# Fitting a minibinder to a GNAT acetyltransferase, swap by swap

A proline sits within a helix on the surface of our target, a GNAT family N-acetyltransferase from Micrococcales. Its nonpolar ring lies among charged neighbors, and leucines and alanines fill much of the surrounding site.

Target sequence: MRTLVLPDAIHHSSWLECAAEFDGAHRDGAGGEDWSLADLKDPAAFRAFVAELLAAALPETVQKPGYVPCTYLWITDGQAVVGSLAIRHELNDFLFNEGGHIGYSVRPSARRRGHAARALKEAVPIARALKISPLLLTCDEDNPGSRATIEKNGGVLEDVRNGKRRYWIPTE

Starting minibinder, 79 residues: DRRRSRRDRLRERVEGLKIRIFRLKSKGGGFEYDFSDDDLEILEEFLENTDDVGEIFGTDESFLEVFEKFMQALEEFFQ

Computed backbone of the complex, before any changes:
């Protein structure tokens, strides 16, 4: 079973079902904040969205204000998209204080099945191979699931800022 | 060979990396790069899954370009 994959338009229907299940809630790690789900029903628009996500990882891409180079990945269970995970290549002020290197989200119906923990475990060696180390991971103080996931993956708490627990996964 | 597609050349690089990762797993060499055997298996699986998707549906130049950059990073990392 695959867990992390690069964005691909073949997942169009499954991705839409996943995104719609959030019912407007924030989808950390998904990207595409400027796209409406209604517009993304169009296959050509979806392909443009996928291309935008892929291009965000390239150093020559001119990023939108407030954005950094980023590797976007989709969390899968078989052929079904169940979430998103983003590996930010660097930290701006917001990411250093609140967002961290890795953002992720799992659709409500797939939560508490280990997808987030497995995706984070898989993302660590991928990020290290991309030369992103040490990793800053964050979670809300009132999110025991994310806290447990980060700590299982070797996160060492540094501090709490704006209600966010900030952990580092050491390089060595 | 001028008739090789970009995809064929990329597939050869993927196979080379898979062989290198396999050798590291067999000899415990991932420890030298601070990778456990599980970490190496994760990287191998990611390469295999991404390459398989790319072959089936990957005429998208953006996908190939991003995947090539990722491959280059891995090749440099394991030098």

All structures and binding outcomes here are computed rather than measured. Each mutant is compared with the parent, the best design so far. Swaps are always in the binder, and the residues they touch belong to the target.

## F35Y, E41D, I42V and N49Q

These swaps fall in a loop and helix 3 of the starting design, which has no reliable docked position. The mutant should bind the target more avidly, and becomes the parent.

Y35 lies against the target's P125 and R128 and hydrogen-bonds to the A129 backbone. V42 meets E122 and P125, while Q49 touches R2 and V5 and hydrogen-bonds to the L6 backbone. D41 has no steady partner. The backbone bonds plausibly help anchor the binder, though no swap is tested alone.

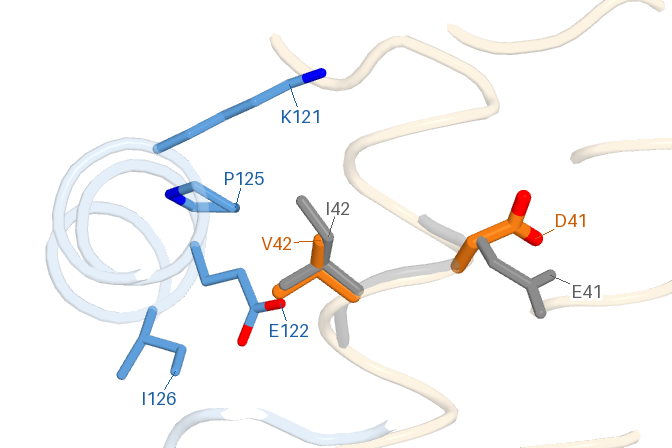
I42V and E41D near target E122 and P125, with old side chains gray, new ones orange and target residues blue. Throughout, dashed lines are the polar contacts of just the one model drawn; the text follows the consensus of the predictions, so the two can differ.

## D34G, E48S and A73S

The backbone of loop residue D34 hydrogen-bonds to target R128, while E48 grazes R2 and A73 grazes A129. The trio is a predicted gain for binding and is kept.

The new residues make only light contacts, but Y35 adds a bond to the P125 backbone and E45 reaches R2. Glycine's flexibility may let the loop settle.

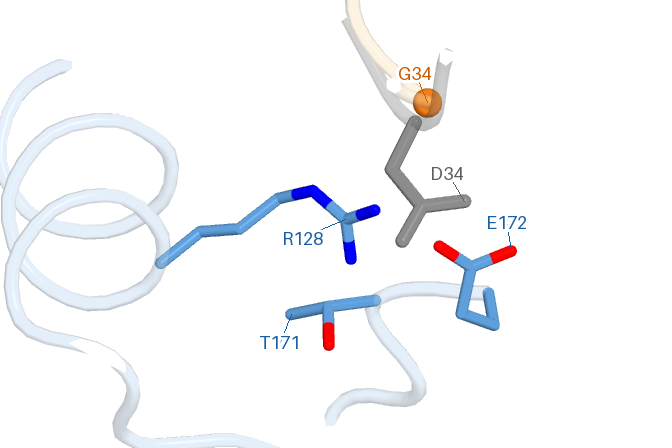
D34G beside target R128, T171 and E172.

## Y33D and L43Y

Y33, in helix 2, brushes target R128, and L43, in helix 3, rests on P125 and I126. With these swaps, the binder is predicted to bind far less strongly, so the parent stays.

No convincing complex forms. Tyrosine may be too bulky for leucine's place, though the new charge at 33 could also matter.

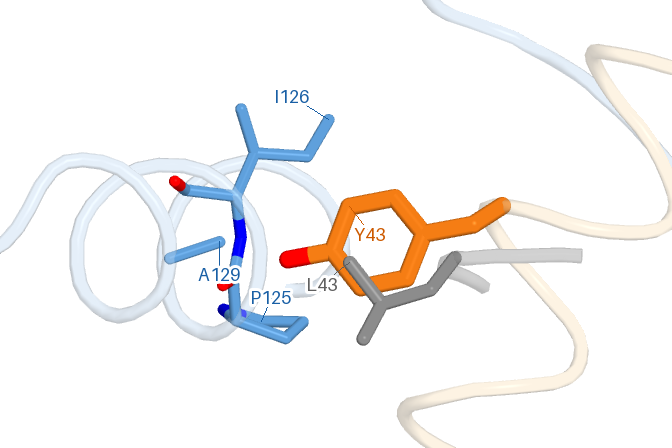
L43Y laid onto the parent's pose, near target P125, I126 and A129.

## Y33F, D39V, V42L and L74I

Y33 skims target R128, D39 touches P125, V42 sits against E122 and P125, and L74 meets A129. This mutant should bind far less avidly and is dropped.

Its docking is unreliable, so contacts cannot identify a cause. One possibility is that a longer side chain at 42 crowds the proline's helix.

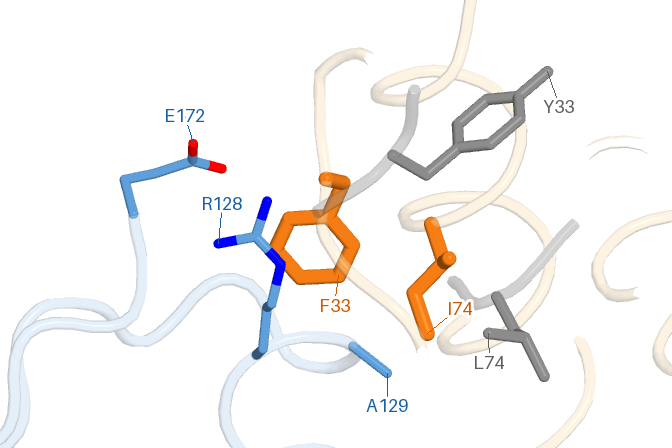
Y33F and L74I laid onto the parent's pose, near target R128, A129 and E172.

## V66I and F67A

In helix 4, V66 touches target L6, L54 and L58, and F67 also touches L6. The pair is a large predicted loss and is discarded.

I66 meets L54, A57 and L58, but neither position now reaches L6. Salt bridges appear from D38 to R2 and K121, apparently too little to repay the lost nonpolar packing.

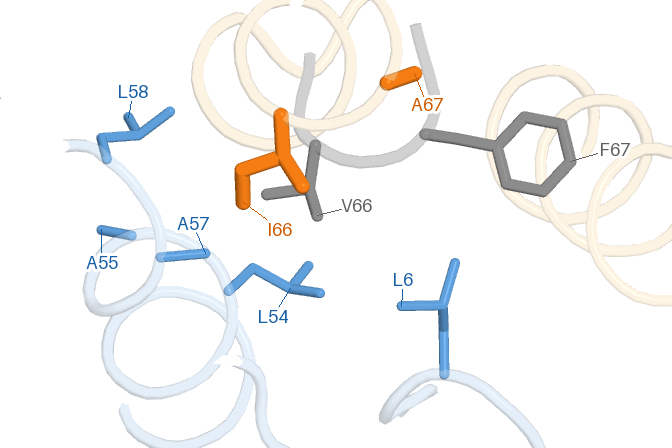
V66I and F67A among target L6, L54, A57 and L58.

## T59N and S62A

Loop residue T59 has no steady partner, and S62, in helix 4, touches target A51 and L54. Edited this way, the binder is expected to bind more strongly, and both swaps carry forward.

N59 remains free, A62 keeps L54, and F63 now joins it there. Alanine favors helices and may suit this greasy patch better than serine.

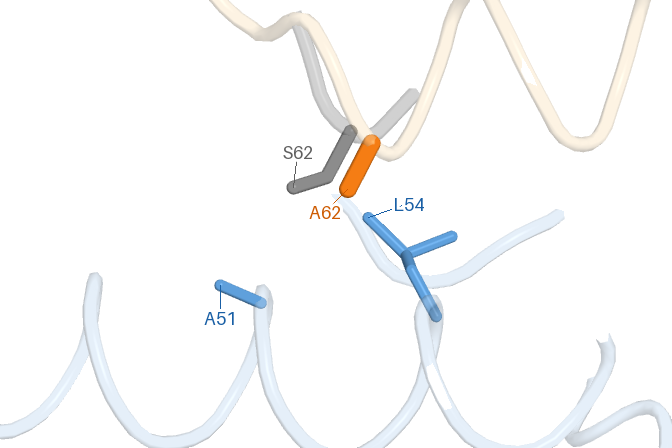
S62A next to target A51 and L54.

## L43I, F46W, Q49E and V53M

Along helix 3, L43 touches target P125 and I126; F46 meets L4, L6, L73 and I126; Q49 touches R2 and V5 and bonds to the L6 backbone; and V53 grazes D8. The mutant should bind far less avidly, leaving the parent in place.

No dependable pose emerges. Tryptophan may overfill the space at 46, and glutamate cannot donate hydrogen bonds as glutamine does, but these effects cannot be separated.

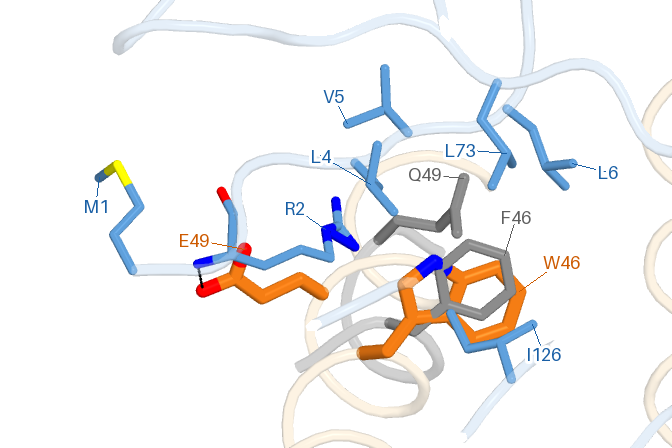
F46W and Q49E near target L4, V5, L6 and I126.

## T50L and K69Y

T50, in helix 3, makes no steady contact, while K69, in helix 4, lies along target L58 and P59. The pair is a predicted gain and gives us a new parent.

L50 reaches L6, and Y69 spreads over A57, L58, P59 and H89. The binder shifts: Y33's backbone bonds to R128 and D38 pairs with R2, while F46 leaves L4 and L73, and L43 leaves P125. Broader nonpolar coverage from the new side chains probably outweighs those losses.

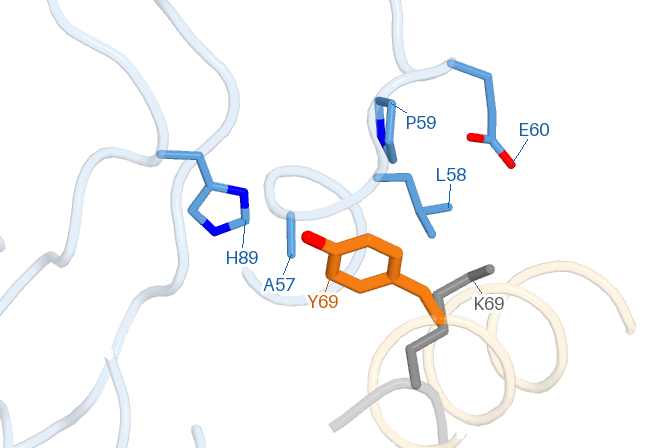
K69Y with target A57, L58, P59 and H89.

## R7I, R11Q and V53L

R7 and R11, in helix 1, have no steady target contact, while V53 touches L6 and D8. With these swaps, the binder is predicted to bind about as strongly, and the parent is retained.

I7 and Q11 stay off the interface, and L53 keeps valine's partners. Q49's packing with L6 and F57's with A51 lapse, seemingly at little net cost.

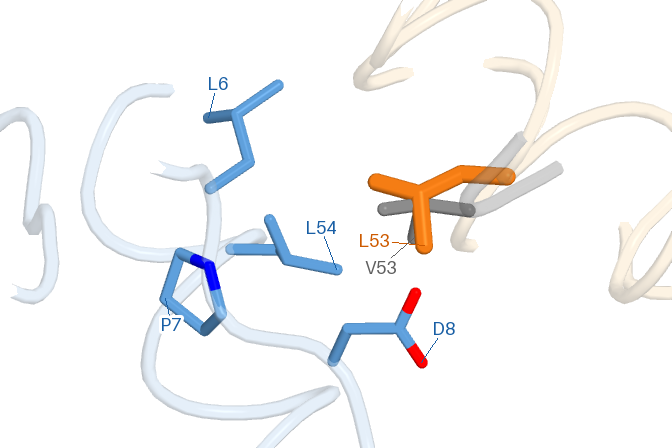
V53L near target L6 and D8.

## E61A and Y69A

E61 has no steady partner, while Y69 covers target A57, L58, P59 and H89. This mutant should bind far less avidly and is set aside.

A61 remains free and A69 only grazes L58, while V53 loses D8 and V66 loses A55. Removing the broad ring is the likeliest cause.

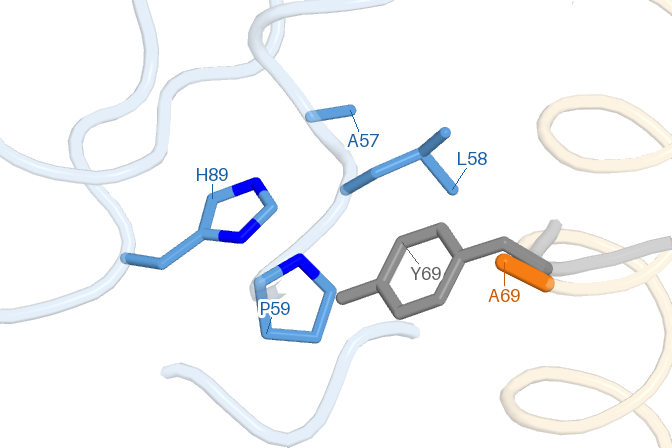
Y69A facing target A57, L58, P59 and H89.

## D39E, L50M, F57Y and L74I

D39 touches target P125, L50 meets L6, F57 covers V50, A51 and L54, and L74 meets A129. The set is a predicted loss and is not kept.

E39 adds a salt bridge to R128, but Y33's bond there disappears. M50 and I74 only skim their partners, and Y57 shifts to R47 and V50. Looser nonpolar packing seems to outweigh the new charge pair.

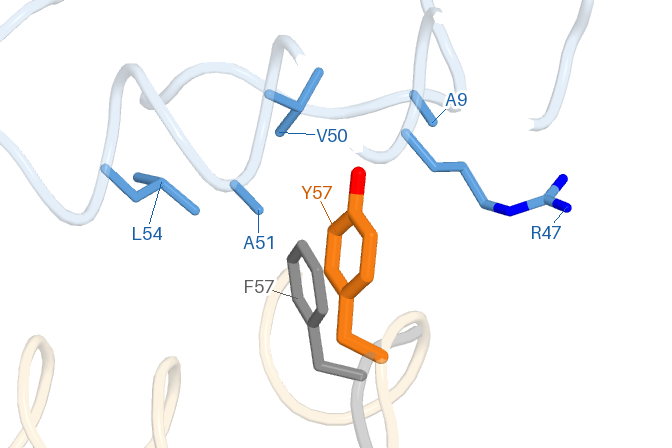
F57Y near target R47, V50, A51 and L54.

## E45D, F46Y, V53E and F70Y

E45 touches target R2, F46 meets L6 and I126, V53 meets L6 and D8, and F70 nestles among A57, T71 and L130. So edited, the binder is expected to bind less strongly, and the parent stands.

D45 and both tyrosines keep their partners, and Y70 even hydrogen-bonds to T71. E53 loses contact, perhaps repelled by D8, and packing loosens at L54 and A55. Burying hydroxyls may also carry a cost.

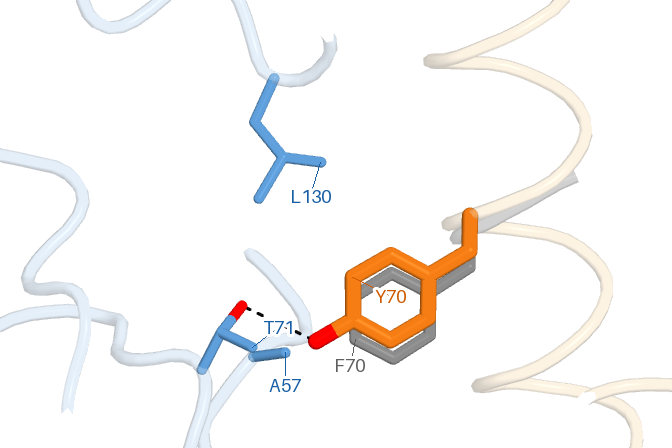
F70Y among target A57, T71 and L130.

## F70A and S73Q

F70 contacts target A57, T71 and L130, while S73 brushes A129 and L130. The mutant should bind far less avidly and goes no further.

Q73 settles against L130, but A70 has no steady contact, and Y69 loses A57 and H89. The ring at 70 may both fill space and steady its neighbor.

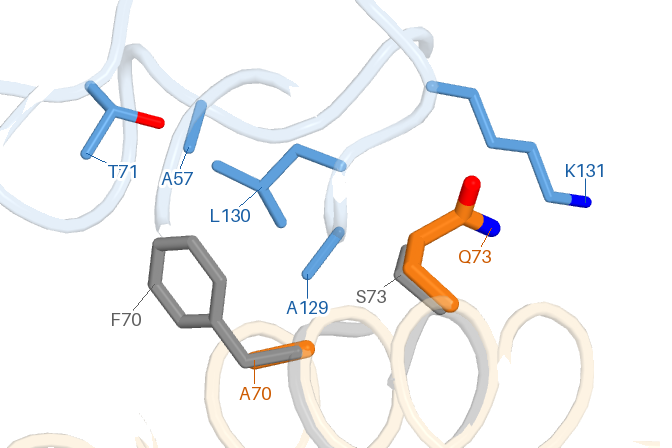
S73Q and F70A near target A57, T71, A129 and L130.

## D38E and F70I

D38 forms a salt bridge with target R2, and F70 sits between A57, T71 and L130. The pair is a large predicted loss, so the parent stays.

E38 switches to K121, and I70 only grazes L130. Isoleucine is hydrophobic too, but probably lacks the ring's reach and flat shape.

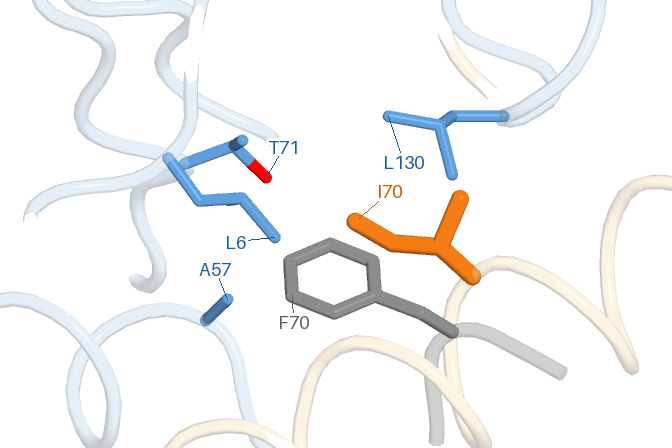
F70I near target A57, T71 and L130.

## E45D, E65Y and F70V

E45 touches target R2, E65 sits near the like-charged E60, and F70 meets A57, T71 and L130. With these swaps, the binder is predicted to bind far less strongly, and none is kept.

D45 retains R2, and Y65 sheds the charge and gains L58. V70 just skims L130, however, and Y69 loses A57. Again, the missing ring is the main suspect.

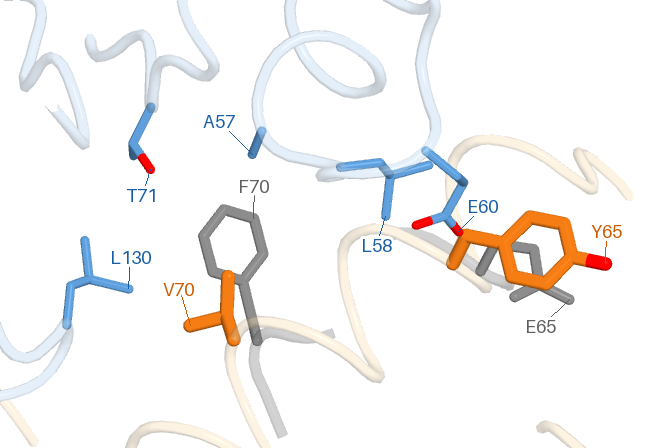
F70V and E65Y near target A57, L58, E60 and L130.

## Y69R, L74F and E76P

Y69 spans target A57, L58, P59 and H89, L74 touches A129, and E76 forms a salt bridge with K131. This mutant should bind far less avidly and is dropped.

R69 pairs with E60 but gives up A57 and H89. F74 adds L130, while P76 loses K131. Proline may distort helix 4, compounding the loss of tyrosine.

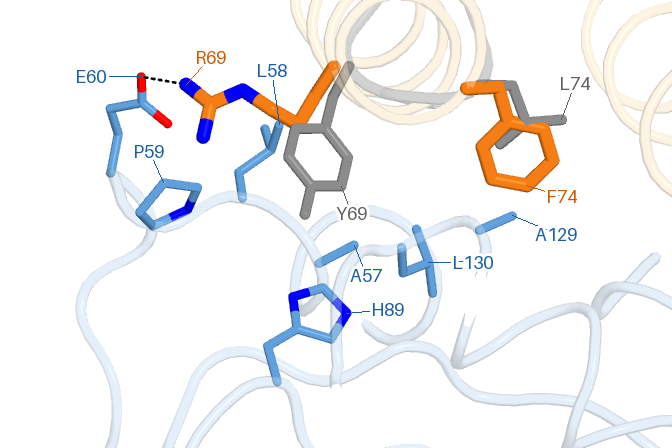
Y69R and L74F near target P59, E60, H89, A129 and L130.

## D38S and F77V

D38 pairs with target R2, and F77, near the binder's end, lies against R128 and A129. The pair is predicted to be roughly binding-neutral, and the parent is unchanged.

S38 only brushes R2, and V77 keeps A129 alone. The surrendered contacts appear to contribute little.

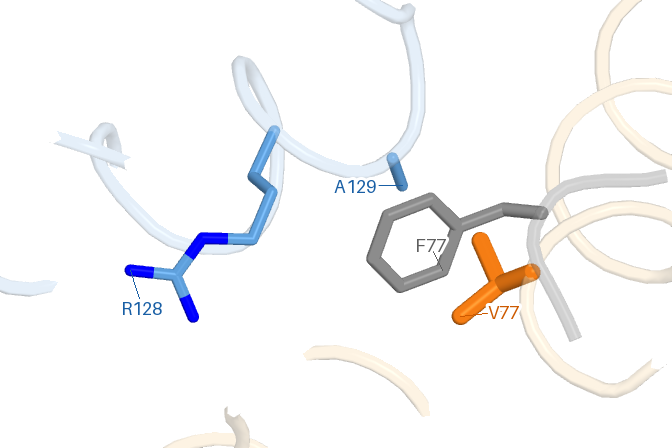
F77V beside target R128 and A129.

## E45Q, E65Y and E76W

E45 touches target R2, E65 lies near E60, and E76 pairs with K131. Edited this way, the binder is expected to bind less strongly, so the parent remains.

Q45 still meets R2, Y65 grazes L58, and W76 rests against K131 without a salt bridge. Removing acids beside positive target residues may cost more than easing repulsion at E60 gains.

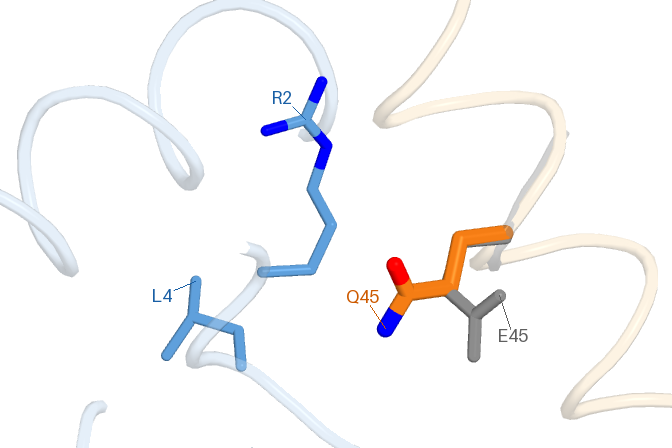
E45Q near target R2 and L4.

## What this target wants

The best design is the T50L and K69Y mutant, which also carries F35Y, E41D, I42V, N49Q, D34G, E48S, A73S, T59N and S62A. Its modelled interface is confident, and it is predicted to bind far better than the start.

Final sequence: DRRRSRRDRLRERVEGLKIRIFRLKSKGGGFEYGYSDDDLDVLEEFLSQLDDVGEIFGNDEAFLEVFEYFMQSLEEFFQ

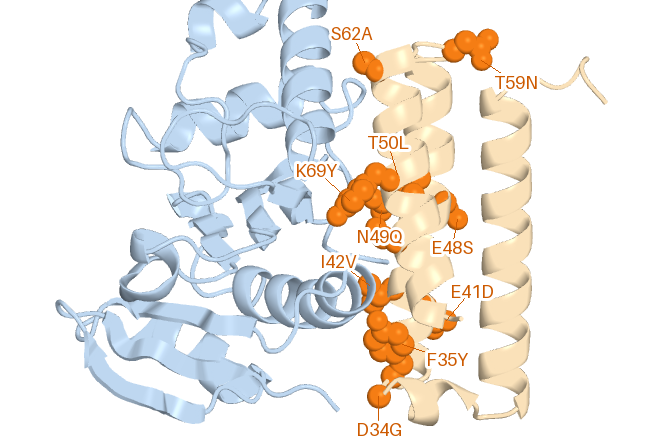
The final complex, with the target pale blue, the binder pale orange and side chains that differ from the start as orange spheres.

The predictions favor aromatic rings at binder positions 69 and 70: tyrosine across target A57, L58, P59 and H89, and phenylalanine among A57, T71 and L130. They also favor closely fitted nonpolar side chains, with V42 and L43 at I126, F46, L50 and V53 around L6, and F57, F63 and V66 around L54. Y35 and Q49 supply hydrogen bonds to the target backbone, and acids at 45 and 76 suit R2 and K131. Positions 38 and 77 look more forgiving.

Since swaps came in groups, the cautions are inferences. The predictions argue against removing the rings at 67, 69 or 70, adding bulk at 42, 43 or 46, putting an acid at 53 or proline in helix 4, and trading nonpolar packing for a salt bridge.